Designing a minibinder for a charged surface of BolA

A protein surface rich in arginine, lysine and glutamine poses an awkward chemical problem. These side chains are flexible and well solvated, so a binder must repay the cost of ordering them and displacing their water, with few nonpolar groups nearby to help. The site considered here, on the cell division protein BolA from an unclassified gammaproteobacterium, is of this kind: a largely polar helical stretch beside a β-strand. All structures and outcomes below come from computational prediction, and none has been measured in an experiment.

The target sequence is: MQSLGTGDECTRVAMLQSPVFKGGGMDLAKLEIEMKDQLNADQVELALDGNRLSVLAVASCFSDLNRVKRQQKVYAFLNAFIADGTLHAVSIKALSPEELS

The starting minibinder, of 93 residues, is: PPSLAERIREAERVAAIRLREVARQLGIPPDARPLDVSISDEGLLEARYAFPSDRLLANVYFDDEGWALVYVFAADGEEDEGATEFVFPPLPQ

Here is the predicted structure of the unmutated complex.
């Protein structure tokens, strides 16, 4: 089979092809993609611990929003999961790219 | 439109409710005590509280739609250094 650089590329390809099965009610990979696309975000990271979700979103659209509006914008993606009881708590960090440095 | 005084009273009412829920989620006594109320650099009403038993501070930000954003952090630390964040939509009427 292919040897040169294949190990590195196979690792990257496996990560890019992402597992098909997420199981359960909340698909984190799908949610991440939707958030990244709709926010035109530089970065979205989701971490689920039981029924608590942590979100990091870095997007230039946050530069013009106060901290509450930033929270609202991200919360909109999560509202259905909060309403149906999938999530009991959320923690949202919504940053502009400038604020990362 | 509500006056500043009315906004402050409403914010204090909302904070009392929300900080009890914050205390419940953190597993700490609901002993929040008010420190001050001001307008943030972003134009939001900001109310600050202490949880004295646990040496924690809470900064609460309110918008004009009734959303409340709470940051809880160590009294010897800063809001942007490890705060636990809580976001609350408007209270029901």
């Amino acid at each position: 089979m292919q040897s040169l650089g294949t190990g590195d590329e196979c690792t990257r390809v496996a990560m890019l092809q992402s597992p098909v099965f997420k199981g359960g009610g909340m698909d984190l990979a799908k949610l991440e993609i939707e958030m990244k696309d709709q926010l035109n975000a530089d970065q979205v990271e989701l971490a689920l611990d039981g029924n608590r979700l942590s979100v990091l979103a870095v997007a230039s659209c946050f530069s013009d929003l106060n901290r509450v509006k930033r929270q609202q914008k991200v919360y909109a993606f999560l509202n259905a999961f909060i309403a149906d009881g999938t999530l009991h708590a959320v923690s949202i960090k919504a940053l502009s790219p400038e604020e990362l440095s | 439109p509500p006056s500043l005084a009315e906004r402050i009273r409403e914010a204090e009412r909302v904070a009392a409710i929300r900080l009890r829920e914050v205390a419940r989620q953190l597993g700490i006594p609901p002993d929040a005590r008010p420190l001050d109320v001001s307008i943030s650099d972003e134009g939001l009403l900001e109310a600050r509280y202490a949880f004295p038993s646990d040496r924690l501070l809470a900064n609460v930000y309110f918008d004009d739609e009734g959303w409340a954003l709470v940051y809880v952090f160590a009294a010897d630390g800063e809001e942007d250094e490890g705060a636990t964040e809580f976001v609350f939509p408007p209270l029901p009427q």

In the starting model, binder E42, Y61 and E79 surround target R67, while binder D63 and E65 pair with target K69. Binder L44, W67, L69 and V87 together cover target N66, R67, V68, Q71, Q72 and Y75, and binder E85 reaches target S91 and K93 on the strand. Each mutant is made from the current lead, initially this design, and compared with it. All changes are in the binder.

The first mutant, Y61Q+V87S, is a far poorer predicted binder. In the current lead, binder Y61 lies against target R67 and hydrogen-bonds to it, while binder V87 rests on target Q71 and Y75. The mutant cannot be placed reliably on the target. Both changes trade packing surface for a smaller polar group, a plausible cause, but their effects cannot be separated.

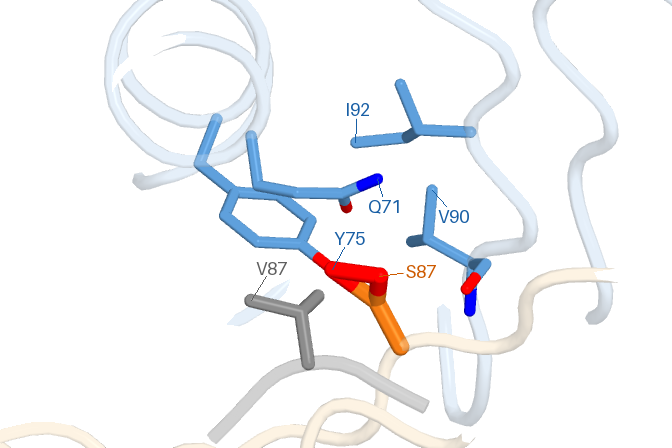
The V87S change near target Q71, Y75, V90 and I92, with the old side chain in gray, the new one in orange and target residues in blue. Here and below, any dashes link polar atoms that lie close in one sampled model; only those that persist from model to model count as bonds in the text.

With L44F, predicted binding is much weaker. Binder L44, on the second strand, fits against target N66, R67 and V68, whereas phenylalanine leaves the model without a dependable arrangement. Since both residues are hydrophobic, the difficulty probably lies in the size and flat shape of the ring.

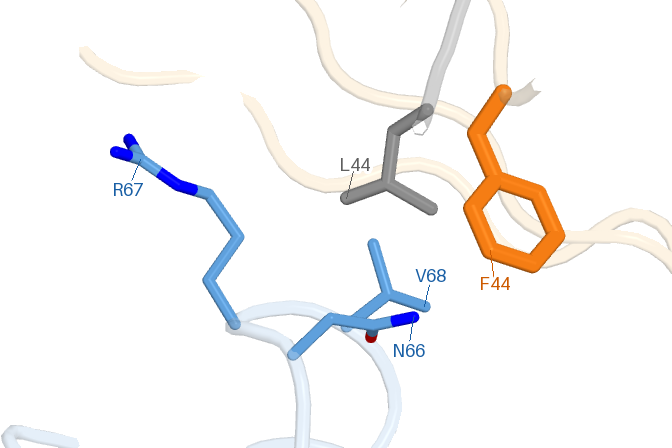
L44F laid onto the earlier design's pose, beside target N66, R67 and V68.

P89W also gives a much poorer predicted binder. The binder's P89 sits in a loop and only grazes target Y75. Tryptophan might seem a natural partner for that tyrosine, but no convincing complex emerges.

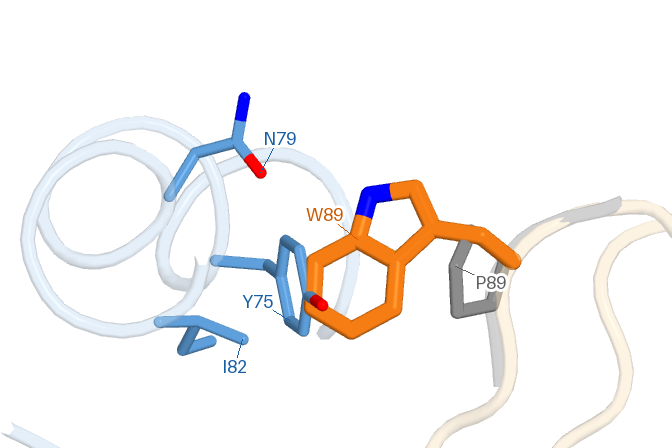
P89W superimposed on the earlier design's pose, with target Y75, N79 and I82.

A smaller, polar replacement, P89N, is likewise far poorer in predicted binding, and its placement is just as uncertain. The faint contact with target Y75 explains neither result. Two such different residues faring alike suggests that proline's constraint on the binder backbone is what matters.

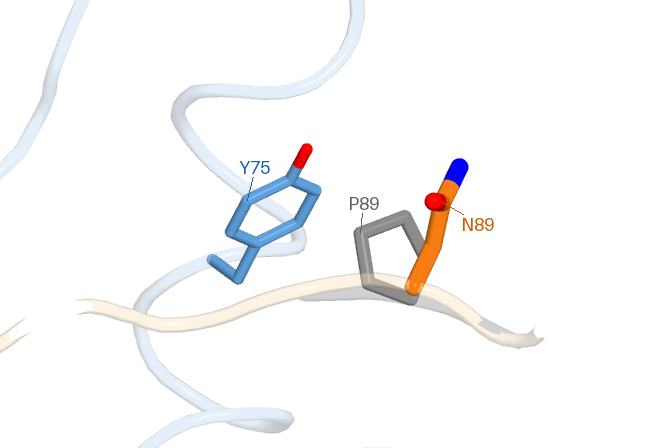
P89N set on the earlier design's pose, next to target Y75.

The A83N mutant is about as good a predicted binder as the current lead. Binder A83, in a loop, brushes target K93, and asparagine finds no lasting partner. A hydrogen bond appears between binder E85 and the backbone of target I92, without evident benefit, and the change is not kept.

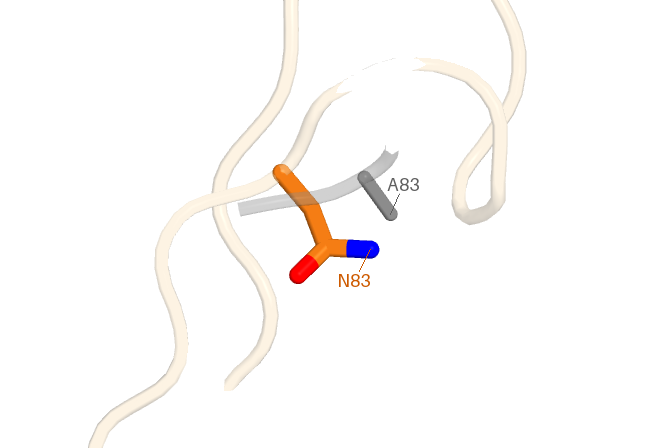
The A83N change, with no target residue close enough to be drawn.

L69F makes the design a far poorer predicted binder. From the fourth strand, binder L69 meets target R67, V68 and Q71 in the middle of the site. With phenylalanine, the model no longer settles on a binding mode. As at binder position 44, a ring may be too bulky for a space that suits leucine.

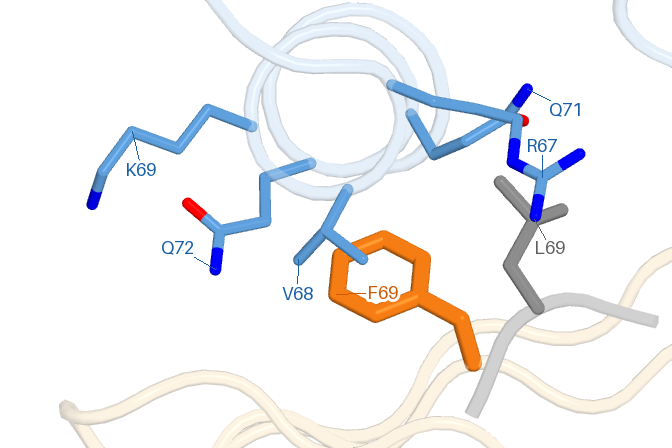
L69F among target R67, V68, K69, Q71 and Q72.

E65A leaves predicted binding essentially unchanged. The salt bridge from the binder's loop residue E65 to target K69 disappears, while binder V87 picks up contact with target I92. An exposed ion pair often gains little over solvation by water, and binder D63 may be partner enough for this lysine. The current lead retains E65.

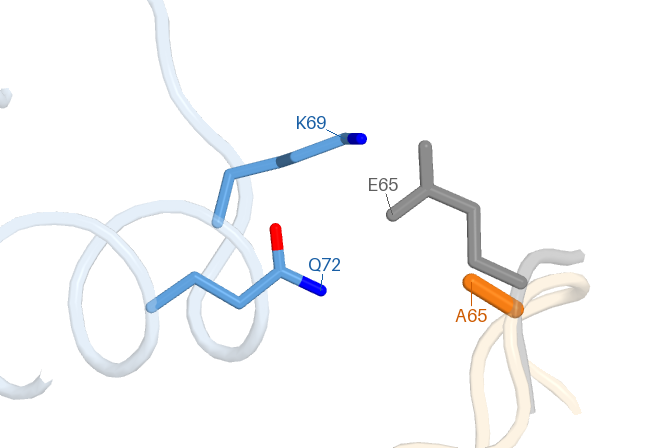
E65A beside target K69 and Q72.

Combining E42Y+L44K yields a much poorer predicted binder. Binder E42 ordinarily rests on target N66 and holds target R67 through both a salt bridge and a hydrogen bond to its backbone, with binder L44 packed alongside. The mutant has no trustworthy docked structure. It removes an acid and adds a positive charge near the arginine, and either could be responsible.

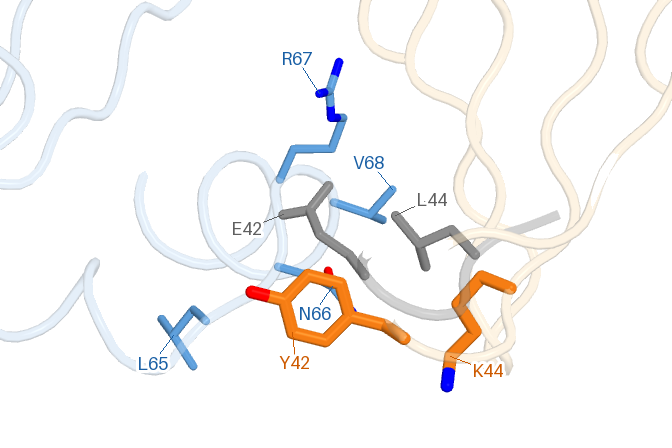
E42Y+L44K laid onto the earlier design's pose, with target L65, N66, R67 and V68.

S40D+A83G is a better predicted binder. Binder S40, on the first strand, has no persistent target contact, whereas aspartate forms a salt bridge with target R67. Binder G83 only brushes target K93, as alanine did. Elsewhere, binder E85 exchanges its salt bridge with target K93 for a hydrogen bond to target Q71, and binder Y71 and E79 release target R67. The new ion pair is an appealing explanation, although glycine's flexibility may also contribute. Both changes pass into the current lead.

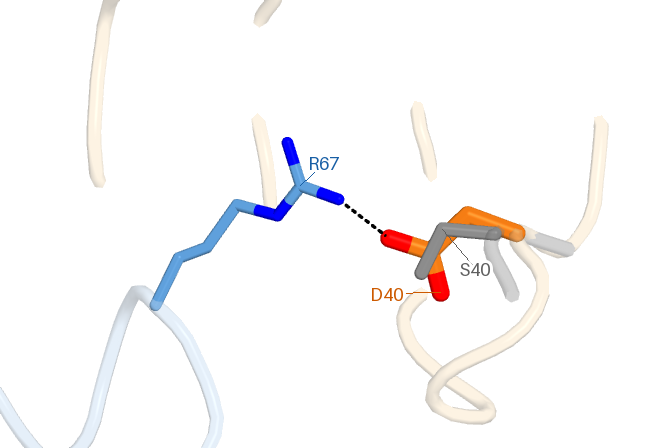
The S40D change and target R67.

R24K+Q25K, in the binder's first helix, is a poorer predicted binder. Neither arginine nor lysine at binder position 24 engages the target steadily. Binder Q25 packs against target A89, while lysine only skims target H88 and A89. That looser fit may contribute, but neither change is tested alone.

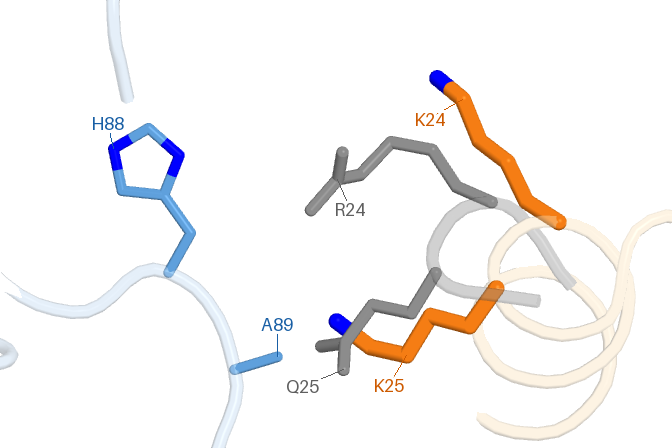
R24K+Q25K near target H88 and A89.

Predicted binding also declines with V87L. On the binder's fifth strand, leucine keeps valine's contacts with target Q71 and Y75 and adds target Q72. Binder L69 gains contact with target V68, but binder W67 loses target Y75. The longer side chain seems to disturb its neighbors, so touching more residues need not mean fitting better.

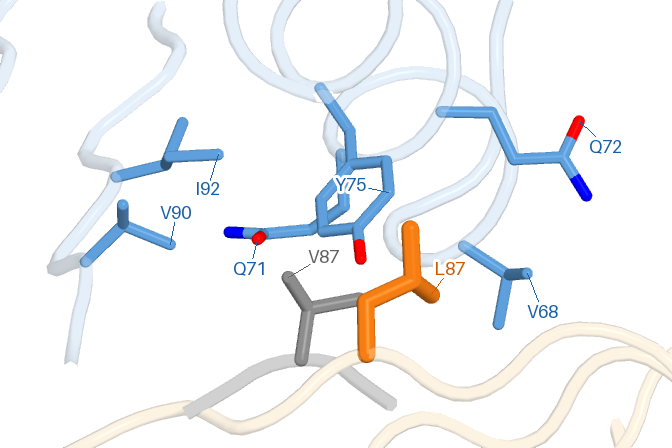
V87L with target V68, Q71, Q72, Y75, V90 and I92.

The pair E42N+T84H is a far poorer predicted binder. Asparagine lacks the charge with which binder E42 holds target R67, and histidine adds bulk where binder T84 lightly touches target S91. The model is left unsure how the proteins meet. Both mutants that replace E42 fare badly, which is consistent with a need for the acid, though each carries a second change.

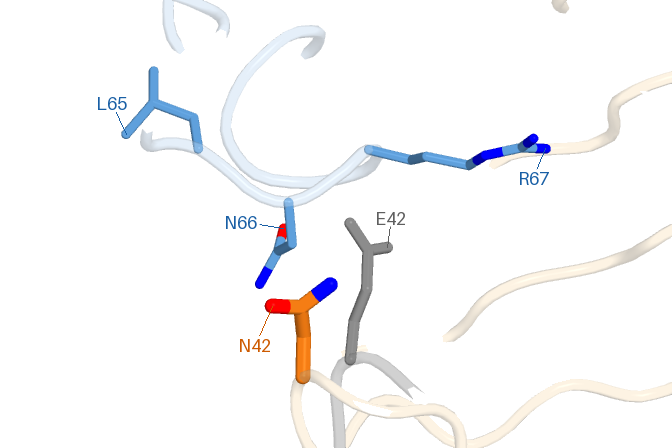
E42N next to target L65, N66 and R67.

E85S produces a far better predicted binder. Serine preserves the glutamate's hydrogen bond to target Q71, and the binder shifts so that the backbone of S85 hydrogen-bonds to that of target V90. Binder G83 gains a backbone hydrogen bond to target S91, binder T84 bonds to target R52, and binder L69 packs against target V68. In exchange, binder L44 leaves target R67 and binder W67 leaves target Y75. The short side chain probably lets the binder's fifth strand approach the target strand closely enough to pair with it. This mutant becomes the current lead.

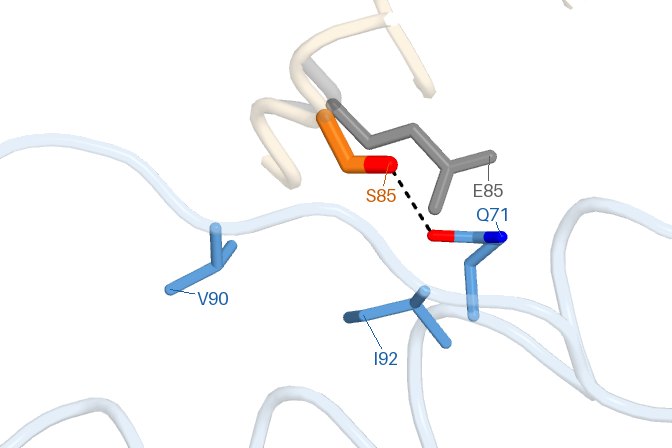
E85S with target Q71, V90 and I92, the old binder laid onto the new pose.

Made in this new background, V87L is a much poorer predicted binder. Binder V87 now contacts target Q71, Q72 and Y75, and leucine loses Q71. Binder L44 regains target R67 and binder S85 forms a backbone hydrogen bond to target Y75, but these do not compensate. In both backgrounds, the compact, β-branched valine appears to suit this strand position better.

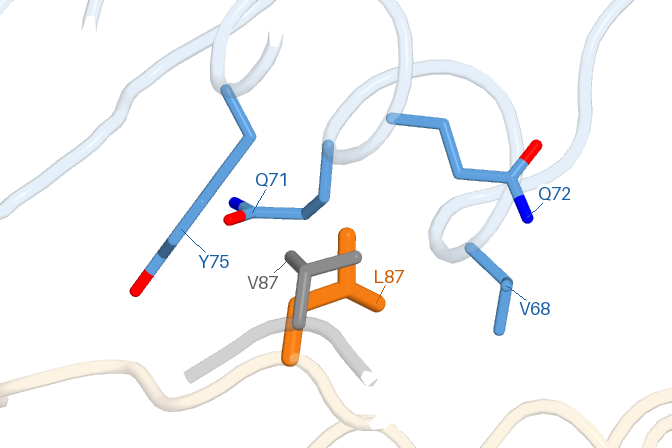
V87L against target V68, Q71, Q72 and Y75.

S85Q is a poorer predicted binder than the current lead. Glutamine retains the backbone pairing with target V90, lies against target S91 and hydrogen-bonds to the backbone of target I92. However, the bond to target Q71 is lost, as is the one between binder G83 and target S91. Since serine outperforms both glutamate and uncharged glutamine, side-chain length probably matters here, beyond any effect of charge.

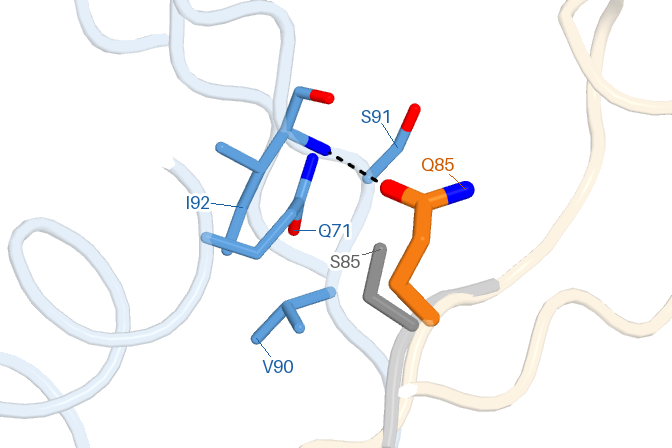
S85Q among target Q71, V90, S91 and I92.

Y61E gives a far poorer predicted binder. The tyrosine on the binder's third strand packs against target R67, and glutamate replaces that contact with a salt bridge. An aromatic ring offers arginine a broad face and potentially a cation–π interaction, whereas another carboxylate may add little with binder D40 and E42 already present. The earlier mutant containing Y61Q fits this reading, since it too lacks the ring.

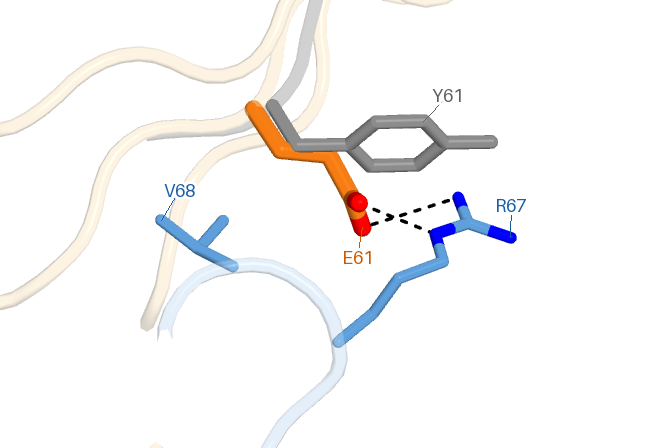
Y61E beside target R67 and V68.

With Y71R, the design is a better predicted binder. Binder Y71, on the fourth strand, is only marginally in contact with target S91 and I92, and arginine is equally marginal against target Q71 and I92. These contacts do not explain the improvement. The change is carried into the current lead.

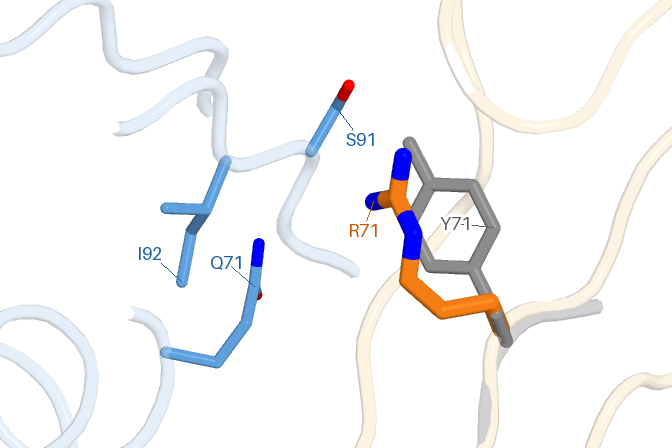
Y71R near target Q71, S91 and I92.

L44H+W67Y is a far poorer predicted binder. Histidine scarcely reaches target N66, against which binder L44 packs, while tyrosine maintains the contact of binder W67 with target Q72. Binder D40 and D41 both lose salt bridges to target R67, and binder E42 comes away from target N66. Losing leucine may unsettle this acidic segment, in keeping with the other replacements at position 44, but W67Y could share responsibility.

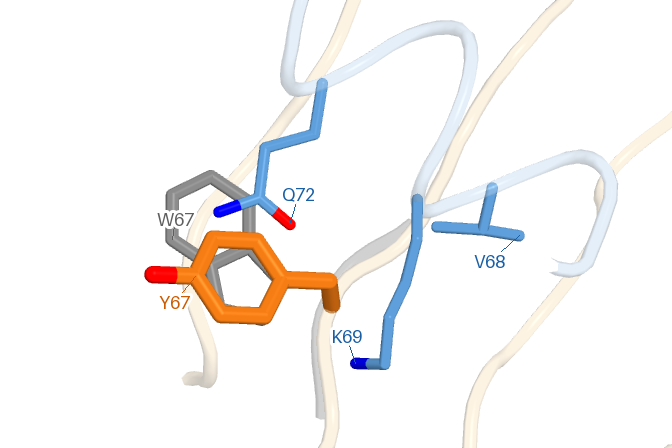
W67Y with target V68, K69 and Q72.

The best design overall is therefore S40D+Y71R+A83G+E85S, a far better predicted binder than the starting design, with a confidently modelled interface.

Its sequence is: PPSLAERIREAERVAAIRLREVARQLGIPPDARPLDVSIDDEGLLEARYAFPSDRLLANVYFDDEGWALVRVFAADGEEDEGGTSFVFPPLPQ

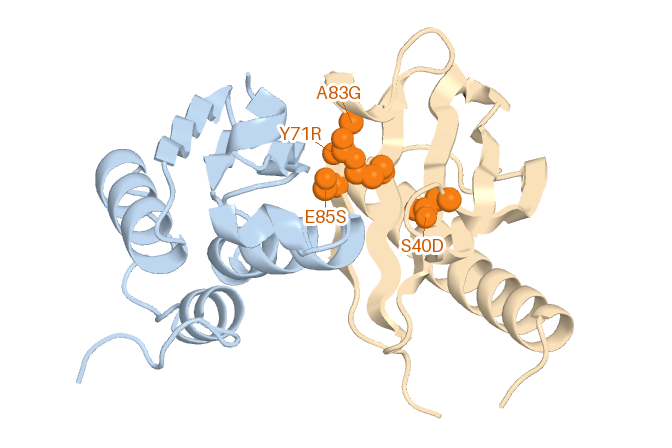
The whole final complex, with the target in pale blue, the binder in pale orange and side chains that differ from the start as orange spheres.

The predictions favor a binder that meets target R67 with both charge and an aromatic face: acids at binder positions 40, 41 and 42, and tyrosine at 61. Target K69 is paired with binder D63 and E65, of which E65 appears dispensable. Along the target helix and the loop before it, the preference is for modest aliphatic side chains, with binder L44 against target N66, binder L69 against target R67, V68 and Q71, and binder V87 against target Q71, Q72 and Y75. Binder W67 also covers target Q72, although it is never changed alone.

At the target strand, the models favor close backbone contact. A small polar serine at binder position 85 bonds to target Q71 while pairing with target V90, and binder G83 bonds to target S91. Proline at binder position 89 and arginine at 71 are also preferred, for reasons their contacts do not reveal. The changes to avoid, by these predictions, are larger side chains at binder positions 44, 69 and 87, long ones at 85, replacement of the proline at 89, and trading the ring at 61 for another salt bridge.